# Reading a nanobody interface with a DUF1541 protein

The starting design was a 112-residue nanobody (VHH) that could not be placed with confidence anywhere on its target, a DUF1541 domain-containing protein from Piscibacillus halophilus. All structures here were computed, and every outcome rests on a predicted interface rather than a measurement.

Target sequence: MPTYPVGSNAISQADHMGGMMENVEVTIVAAYETTAYATTYTSTNTGITIEEHKWIVQEEFLDVGEGKLEKGTKVHTNAEDMKGMKDTIHNIDFSLSTTVYMVNFNLPNGRKVTNHKWVVEEELESLE

Starting nanobody: EVQLVESGGGLVQAGGSLRLSCVASGITIEPFIIAWYRQPPGNERDWVATIYDDKIAYADSVKGRFTVSRDNAKNTLYLQMNSLEPEDTATYYCWDYFMDIWGQGTLVTVSS

Modelled complex:
């Protein structure tokens, strides 16, 4: 059983999306045990190099096998977790073997975000 | 309510200059990733320039002619457009990467 079951709520302290996920209530949609990576890549729709982007999971990299990727490894992804990520090369910064969560939450303007990938267990807190 | 509002468009002769503004309300512009896009008449929206923290990127077609800057006190992003060409004619939009919101656009027309 994951620490935060599917359908439950938790508080995110993730620093993702320019801080918009800090102290935000999220609903758990899915949970997986895997290796999550922070990576550096250049976004195709902004031209900006994003450093230590959190998180891309092992299963989202192309042709990497089963082994943990070392810092400095360059890997391809077709993942679209964020706009401008598809077909980019990522440089591995560091990793965390943990439970990752897909979550739903609301942005400050009230717009709903559904199926956001990924928040790691270490970034969530219980409501109680 | 979060909004982006562009202004400063207008008619200008080739070789001229314009400065566009993008004013954000309901959210601070720093530390967000904000980009300028443009849509020429009858064409798709093209990326122009992006600012994130103190990183700035430009499309090749505008390098050396356009400059992005920001004024955090006014929550405003600027696009200084110099040496304008008829090919720069477009509606210019600002876009917030994280919020995925667009401004309403400001029309720039560059005449011969």
């Amino acid at each position: 059983m994951p620490t935060y079951p599917v359908g439950s709520n938790a508080i995110s302290q993730a620093d993702h999306m320019g801080g918009m996920m800090e102290n935000v209530e999220v609903t758990i949609v899915a949970a997986y045990e895997t290796t999550a990576y922070a990576t550096t890549y250049t976004s195709t729709n902004t031209g900006i190099t994003i450093e230590e982007h959190k998180w891309i999971v092992q299963e989202e990299f192309l042709d990497v096998g089963e082994g943990k990727l070392e810092k400095g490894t360059k890997v391809h992804t077709n993942a679209e977790d964020m706009k401008g990520m598809k077909d980019t090369i990522h440089n591995i910064d560091f990793s965390l073997s943990t439970t990752v969560y897909m979550v739903n939450f609301n942005l400050p303007n009230g717009r709903k975000v559904t199926n956001h990938k990924w928040v790691v267990e270490e970034e969530l807190e219980s409501l109680e | 309510e979060v909004q982006l509002v562009e202004s400063g468009g207008g008619l200008v002769q080739a070789g001229g200059s314009l400065r566009l503004s993008c004013v954000a309300s309901g959210i601070t512009i720093e530390p967000f990733i904000i980009a300028w896009y443009r849509q020429p008449p009858g064409n798709e929206r093209d990326w122009v320039a992006t600012i994130y923290d103190d990183k700035i990127a430009y499309a090749d077609s505008v390098k050396g002619r356009f400059t992005v800057s920001r004024d955090n006190a006014k929550n405003t992003l600027y696009l200084q457009m110099n040496s304008l060409e008829p090919e720069d004619t477009a509606t210019y939009y600002c876009w917030d990467y994280f919020m995925d919101i667009w401004g309403q656009g400001t029309l720039v027309t560059v005449s011969s």

Numbering runs sequentially along each chain, without an antibody scheme. Substitutions were always in the binder, and each trial was built on and compared with the best design so far, called the working design.

## Trial 1

The model suggested that Phe98 to Pro with Ile101 to Lys, both in CDR3, hindered recognition of the target. Neither version had a reliable pose, so contacts could not explain the drop. The starting sequence remained the working design.

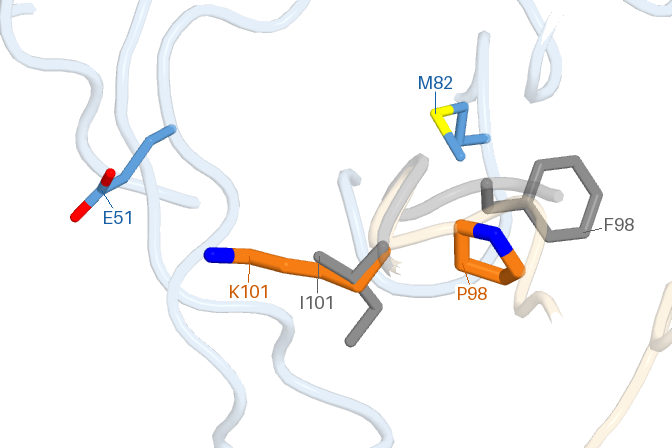
Phe98 to Pro and Ile101 to Lys near target Glu51 and Met82, with the old binder laid onto the new pose, old side chains in gray, new ones in orange and target residues in blue. Here and below, any dashes link polar atoms that lie close in one sampled model; the text follows the consensus of the predictions, so the two can differ.

## Trial 2

Consider Phe32 to Leu in CDR1 with Phe98 to Tyr in CDR3. Predicted affinity rose, and both entered the working design.

A credible pose now appeared. Tyr98 lay against target Met17, Met20 and Met82, while Leu32 only grazed target Met20. Flexible methionine side chains fit well around aromatic rings, which makes Tyr98 a plausible contributor. However, phenylalanine also has a ring, and the two substitutions were not tested separately.

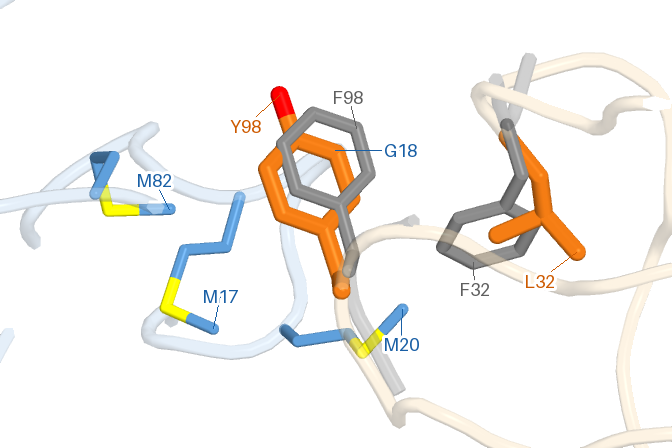
Phe98 to Tyr and Phe32 to Leu, with target Met17, Gly18, Met20 and Met82.

## Trial 3

With Ile27 to Asp in CDR1 and Tyr52 to Leu in CDR2, the computed verdict for binding was severe impairment. Ile27 had brushed target Met20 and Pro108, and Tyr52 had rested on target Ile48. The variant could not be reliably placed, perhaps because of a charge near nonpolar residues, the missing ring, or both.

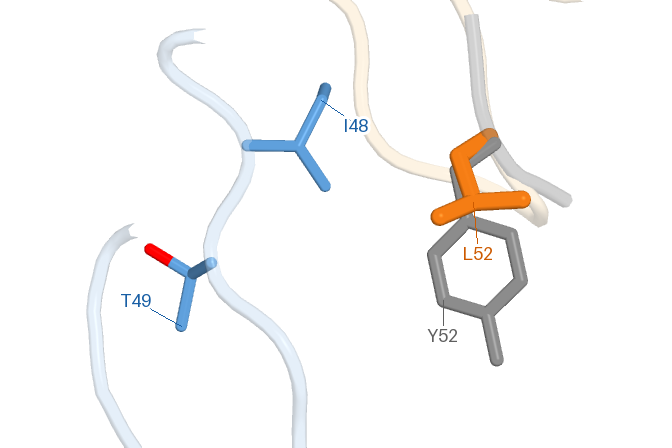
Tyr52 to Leu near target Ile48 and Thr49, with the variant laid onto the earlier pose.

## Trial 4

Modelling suggested that Pro31 to Met and Ile33 to Met in CDR1, with Ile56 to Leu in CDR2, greatly enhanced recognition. All three were carried forward.

Ile33 had only skimmed target Thr46 and Ile50, whereas the longer, unbranched Met33 settled against that threonine. Positions 31 and 56 kept their faint contacts with target Gly18 and Ile48, respectively. Elsewhere, binder Tyr98 gained packing against target Gly18, and binder Asp100 lost a salt bridge to target Arg111. A closer fit may have outweighed that loss, though no single substitution can take the credit.

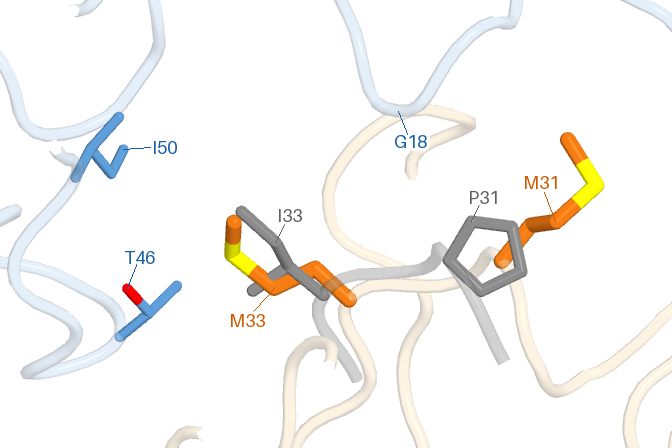
Ile33 to Met and Pro31 to Met, with target Gly18, Thr46 and Ile50.

## Trial 5

Take Tyr52 to Lys in CDR2, with Tyr97 to Leu and Tyr98 to Leu in CDR3. Predicted affinity fell sharply, and the pose became uncertain.

Tyr97 had packed against target Thr46, Met82 and Lys83 and hydrogen-bonded to that lysine's backbone. Tyr98 had covered target Met17, Gly18, Met20 and Met82, while Tyr52 made only glancing contacts. Leucine is smaller and has no hydroxyl, so it probably could not replace the CDR3 rings.

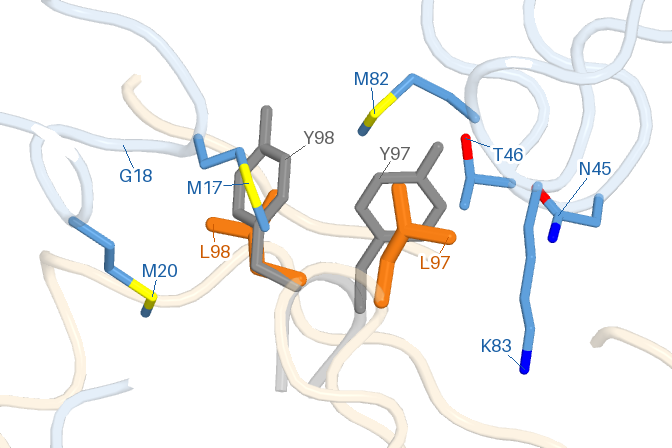
Tyr98 to Leu and Tyr97 to Leu, with target Met17, Met20, Thr46, Met82 and Lys83.

## Trial 6

When Asp53 to Gly and Asp54 to Glu were introduced in CDR2, the predicted result was improved binding, and both joined the working design. Neither position held a consistent target contact before or after, so the contacts do not explain the gain. Glycine may have eased the turn in the loop, but that is conjecture.

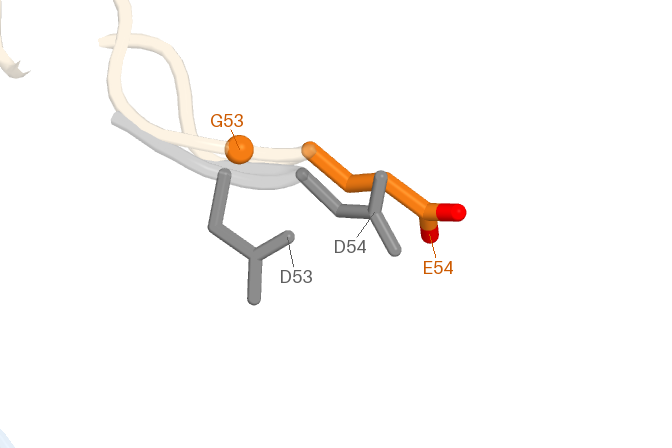
Asp53 to Gly and Asp54 to Glu, with no target residue close enough to draw.

## Trial 7

The model indicated that Tyr97 to Leu with Tyr98 to Phe strongly hindered recognition. Phe98 kept the same packing partners as tyrosine. Leu97 still met target Thr46 and Lys83 but lost target Met82 and the backbone hydrogen bond. Binder Ile27 gained target Pro108, while binder Ile101 left target Asn109. These changes cast suspicion on position 97 without clearing position 98.

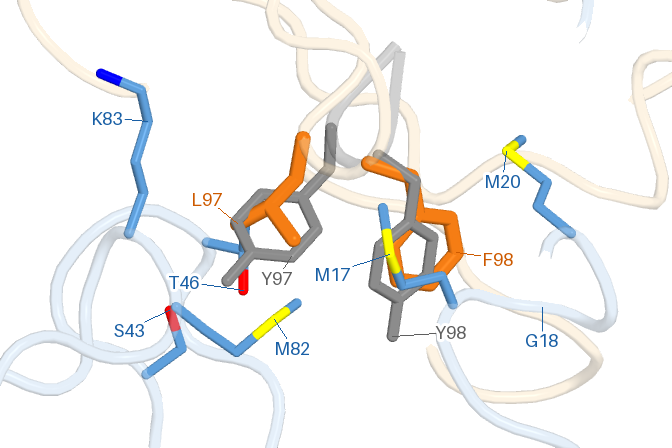
Tyr98 to Phe and Tyr97 to Leu, with target Met17, Met20, Thr46, Met82 and Lys83.

## Trial 8

Consider Tyr52 to Gly with Tyr97 to Arg. Relative to the working design, expected affinity was much lower.

Gly52 gave up the packing on target Ile48, although binder Met33 picked that residue up. Arg97 kept target Met82 and the bond to the Lys83 backbone, and added hydrogen bonds to target Tyr41, Ser43 and Asn45. It no longer packed against target Thr46 or Lys83, and binder Ile101 lost target Asn109. The extra polar bonds apparently did not repay the lost packing.

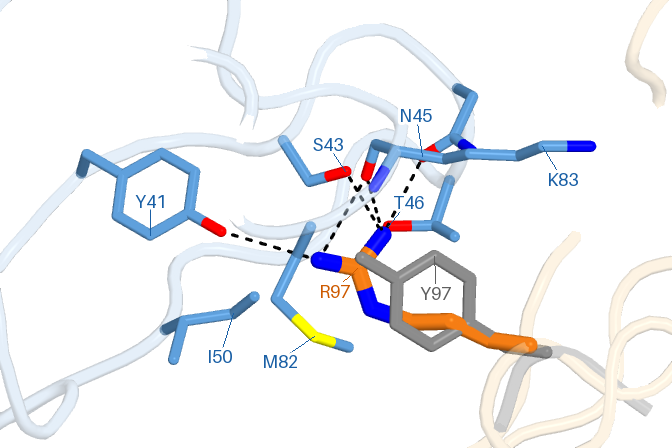
Tyr97 to Arg, with target Tyr41, Ser43, Asn45, Thr46, Met82 and Lys83.

## Trial 9

For Ile27 to Leu in CDR1 with Thr50 to Pro in CDR2, the computed verdict was much weaker binding, with no dependable pose. Ile27 had scarcely reached target Met20, but Thr50 had fitted against target Thr46 and Ile48 and hydrogen-bonded to the former's backbone. Proline cannot donate such a bond and may also have distorted the binder's strand.

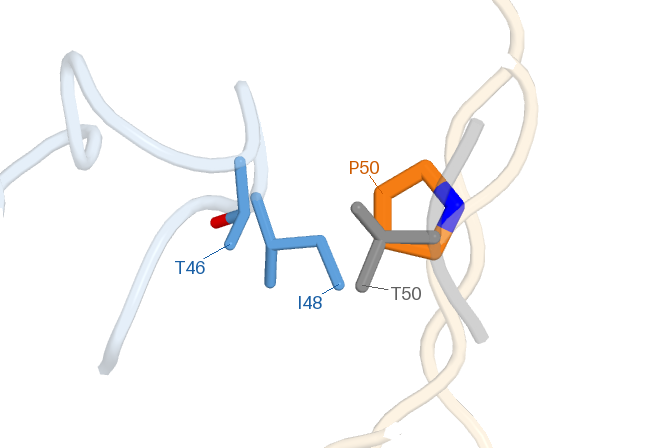
Thr50 to Pro, with target Thr46 and Ile48.

## Trial 10

The prediction was that Tyr97 to Phe with Tyr98 to Thr greatly hindered recognition. Lacking the hydroxyl, Phe97 stayed on target Met82 and Lys83 but lost the hydrogen bond, along with target Thr46. The small Thr98 reached only target Met17 and Met20.

Binder Ile101 again left target Asn109. New packing of binder Trp47 on target Asn45, and binder Met99 on target Pro108, evidently did not compensate.

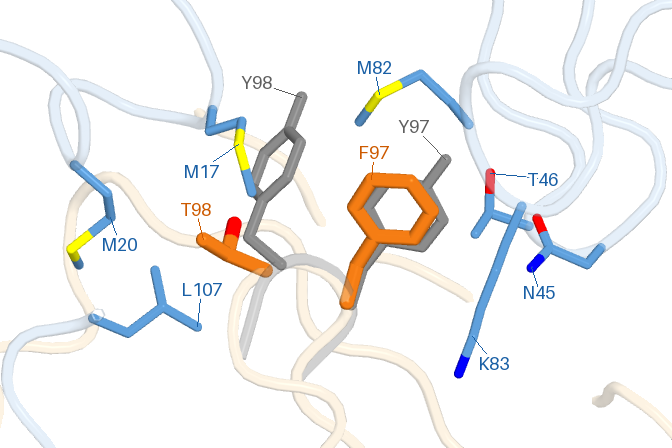
Tyr98 to Thr and Tyr97 to Phe, with target Met17, Met20, Thr46, Met82 and Lys83.

## Trial 11

Take Lys55 to Leu and Leu56 to Ser in CDR2, with Asp100 to Gln in CDR3. Modelled affinity dropped steeply, and no convincing pose remained.

Lys55 had lain along target Ile48, bonded to the backbone of target Thr49 and formed a salt bridge with target Glu51. Asp100 had paired with target Lys83, while Leu56 only brushed target Ile48. Removing both complementary charges is a likely explanation.

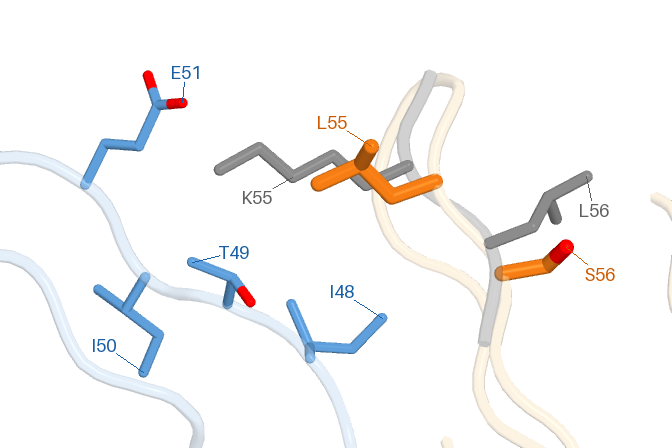
Lys55 to Leu and Leu56 to Ser, with target Ile48, Thr49, Ile50 and Glu51.

## Trial 12

With Ala57 to Tyr in CDR2 and Asp100 to Trp in CDR3, binding was predicted to be badly impaired. Ala57 had sat against target Gly47 and Ile48, where a large ring may not fit, and tryptophan could not reproduce the salt bridge to target Lys83. The variant had no trustworthy pose in which to check either idea.

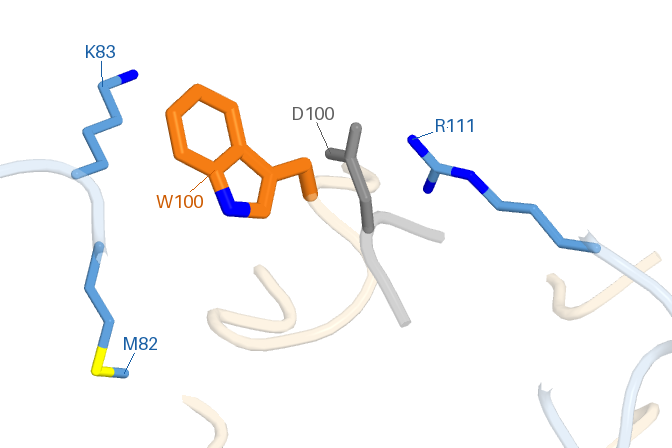
Asp100 to Trp, with target Met82, Lys83 and Arg111.

## Trial 13

The model suggested that Tyr98 to Asp with Ile101 to Thr hindered recognition. Asp98 retained target Met17 and Met20 but lost target Gly18 and Met82, and Thr101 exchanged packing on target Asn109 for a hydrogen bond. A short, charged side chain probably suited the methionines poorly. Still, the setback was milder than when both CDR3 tyrosines were replaced.

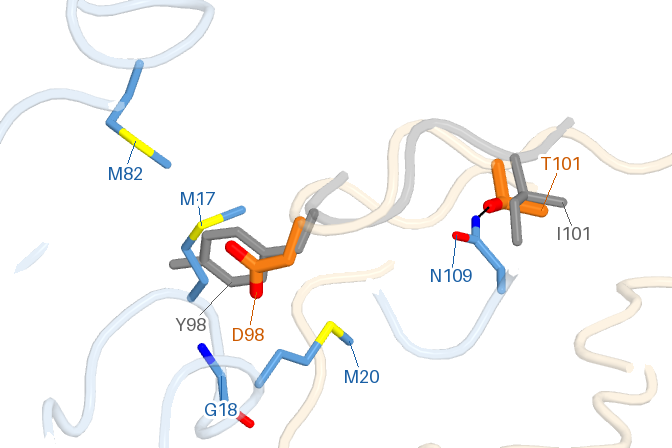
Tyr98 to Asp and Ile101 to Thr, with target Met17, Gly18, Met20, Met82 and Asn109.

## Trial 14

Consider Tyr52 to Pro, Lys55 to Asp and Tyr97 to Phe. Predicted affinity was far lower, and the binder's placement became unreliable. Each substitution threatened an existing interaction. Proline removed the ring resting on target Ile48, aspartate reversed the charge facing target Glu51, and phenylalanine lacked a hydroxyl for the backbone of target Lys83. Their effects could not be separated.

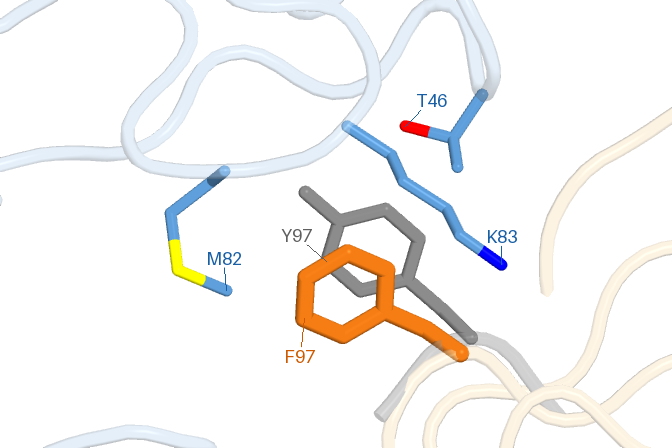
Tyr97 to Phe near target Thr46, Met82 and Lys83, with the variant laid onto the earlier pose.

## Trial 15

When Thr50 to Ile and Tyr97 to Asp went in, the computed verdict was a large loss of binding, without a credible pose. Isoleucine is branched like threonine but has no hydroxyl to offer the backbone of target Thr46. Aspartate has no ring to span target Thr46, Met82 and Lys83. Both backbone hydrogen bonds were probably lost together.

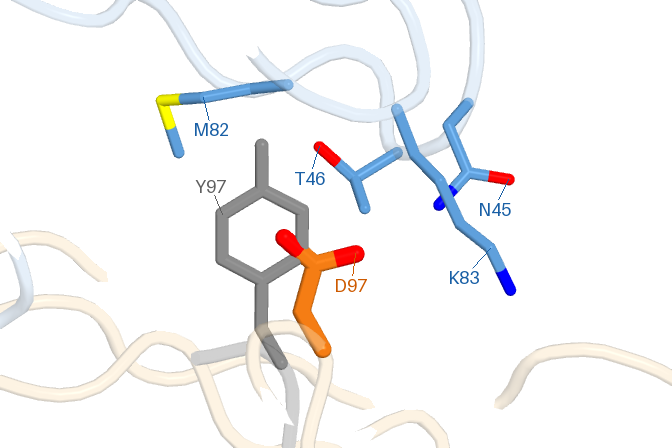
Tyr97 to Asp, with target Asn45, Thr46, Met82 and Lys83.

## Trial 16

Modelling indicated that Ala57 to Ser with Tyr97 to Trp strongly hindered recognition. Ser57 gained a hydrogen bond to the backbone of target Gly47 but lost target Ile48. Trp97 kept the backbone bond to target Lys83 while trading packing on that residue for target Ile50.

Elsewhere, binder Met33 gained target Ile48, binder Trp47 lost its bond to the backbone of target Thr46, and binder Ile101 left target Asn109. The larger ring or the more polar serine may have shifted the whole fit.

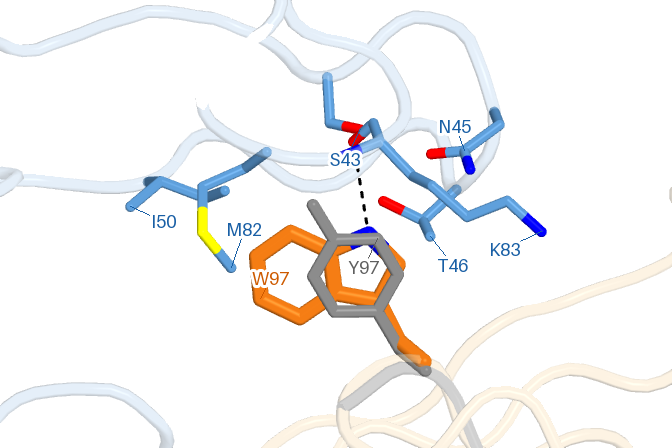
Tyr97 to Trp, with target Thr46, Ile50, Met82 and Lys83.

## Trial 17

Take Leu32 to Ala, Tyr97 to His and Tyr98 to Ile. Expected affinity fell a long way. Ala32 lost a faint contact with target Met20, His97 retained only target Thr46, and Ile98 reached only target Met17 and Met20. Binder Trp47 gained target Asn45 as binder Ile101 lost target Asn109. Neither replacement in CDR3 packed against target Met82, suggesting that they underfilled the site.

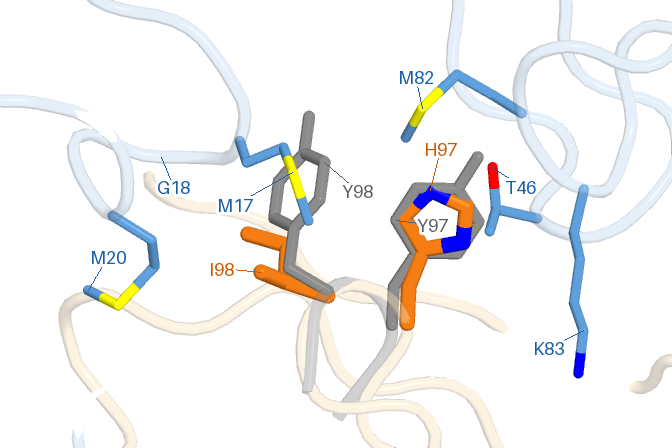
Tyr98 to Ile and Tyr97 to His, with target Met17, Met20, Thr46, Met82 and Lys83.

## Trial 18

For Tyr97 to Arg with Tyr98 to His, the predicted verdict was much poorer binding. Arg97 bonded to target Tyr41 and the Lys83 backbone but packed only against target Met82. His98 bonded to the backbone of target Met17 while losing target Gly18 and Met82. As in trial 8, added hydrogen bonds seemed a poor exchange for broad packing.

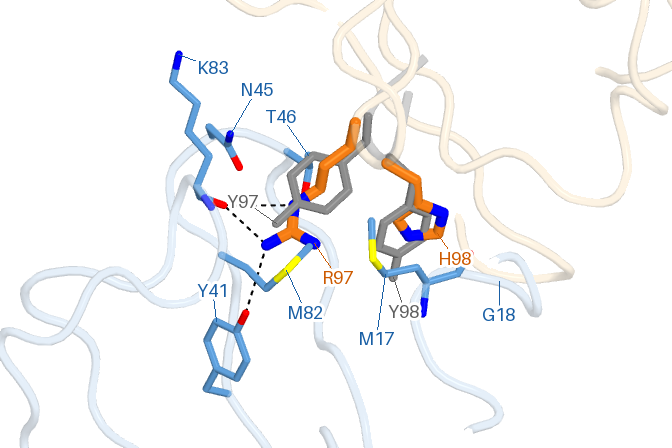
Tyr97 to Arg and Tyr98 to His, with target Met17, Gly18, Tyr41, Met82 and Lys83.

## Trial 19

The model suggested that Thr50 to Gln with Tyr98 to Phe severely hindered recognition, leaving the pose unresolved. Phe98 had preserved the methionine contacts in trial 7, so the likelier culprit was glutamine, which may be too long for threonine's place against target Thr46 and Ile48. Neither was tested alone.

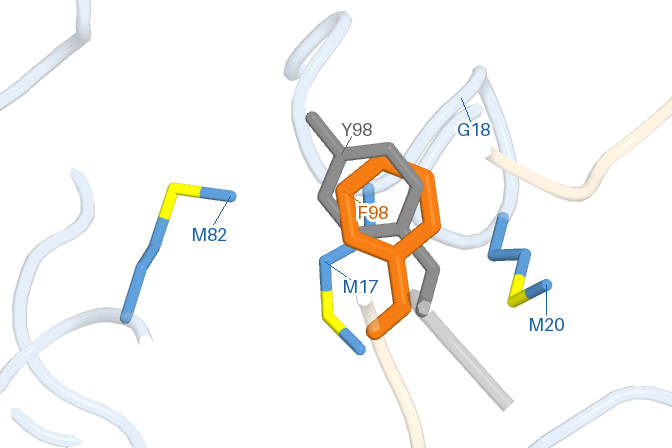
Tyr98 to Phe, with target Met17, Gly18, Met20 and Met82.

## The final design and what the target wants

The best design was the one from trial 6. It carried Pro31 to Met, Phe32 to Leu, Ile33 to Met, Asp53 to Gly, Asp54 to Glu, Ile56 to Leu and Phe98 to Tyr. It was predicted to bind far better than the start, although confidence in its interface was only moderate.

Final nanobody: EVQLVESGGGLVQAGGSLRLSCVASGITIEMLMIAWYRQPPGNERDWVATIYGEKLAYADSVKGRFTVSRDNAKNTLYLQMNSLEPEDTATYYCWDYYMDIWGQGTLVTVSS

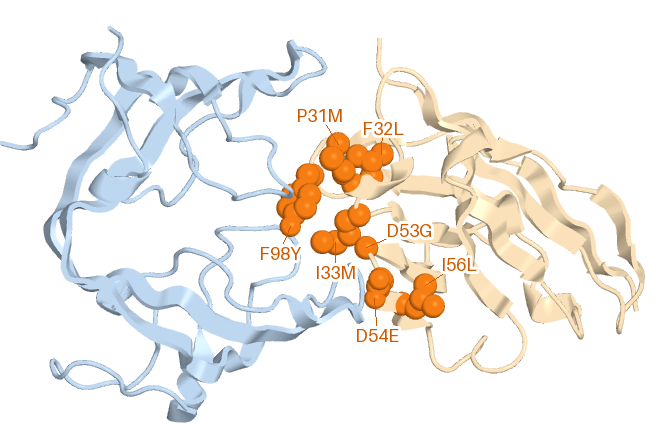
The final complex, with the target pale blue, the binder pale orange and side chains that differ from the start as orange spheres.

Every trial combined substitutions, so preferences at single positions are inferences. In CDR3, the predictions favor two adjacent tyrosines. Tyr98 covered the target patch of Met17, Gly18, Met20 and Met82. Tyr97 combined packing on target Thr46, Met82 and Lys83 with a backbone hydrogen bond, and every variant that replaced it fared far worse. Beside them, the favored design had an acidic Asp100 for target Lys83 and nonpolar Met99 and Ile101 against target Asn109.

Along target residues 45 to 51, the predictions favor a binder with a small hydroxyl side chain at Thr50, a ring at Tyr52, a long positive side chain at Lys55 and a compact Ala57. Binder Met33 added packing there, and framework Tyr37 and Trp47 bonded to the target's backbone.

The predictions argue against proline at binder positions 50, 52 or 98, against removing the paired charges, and against trading the tyrosines' packing for extra polar bonds.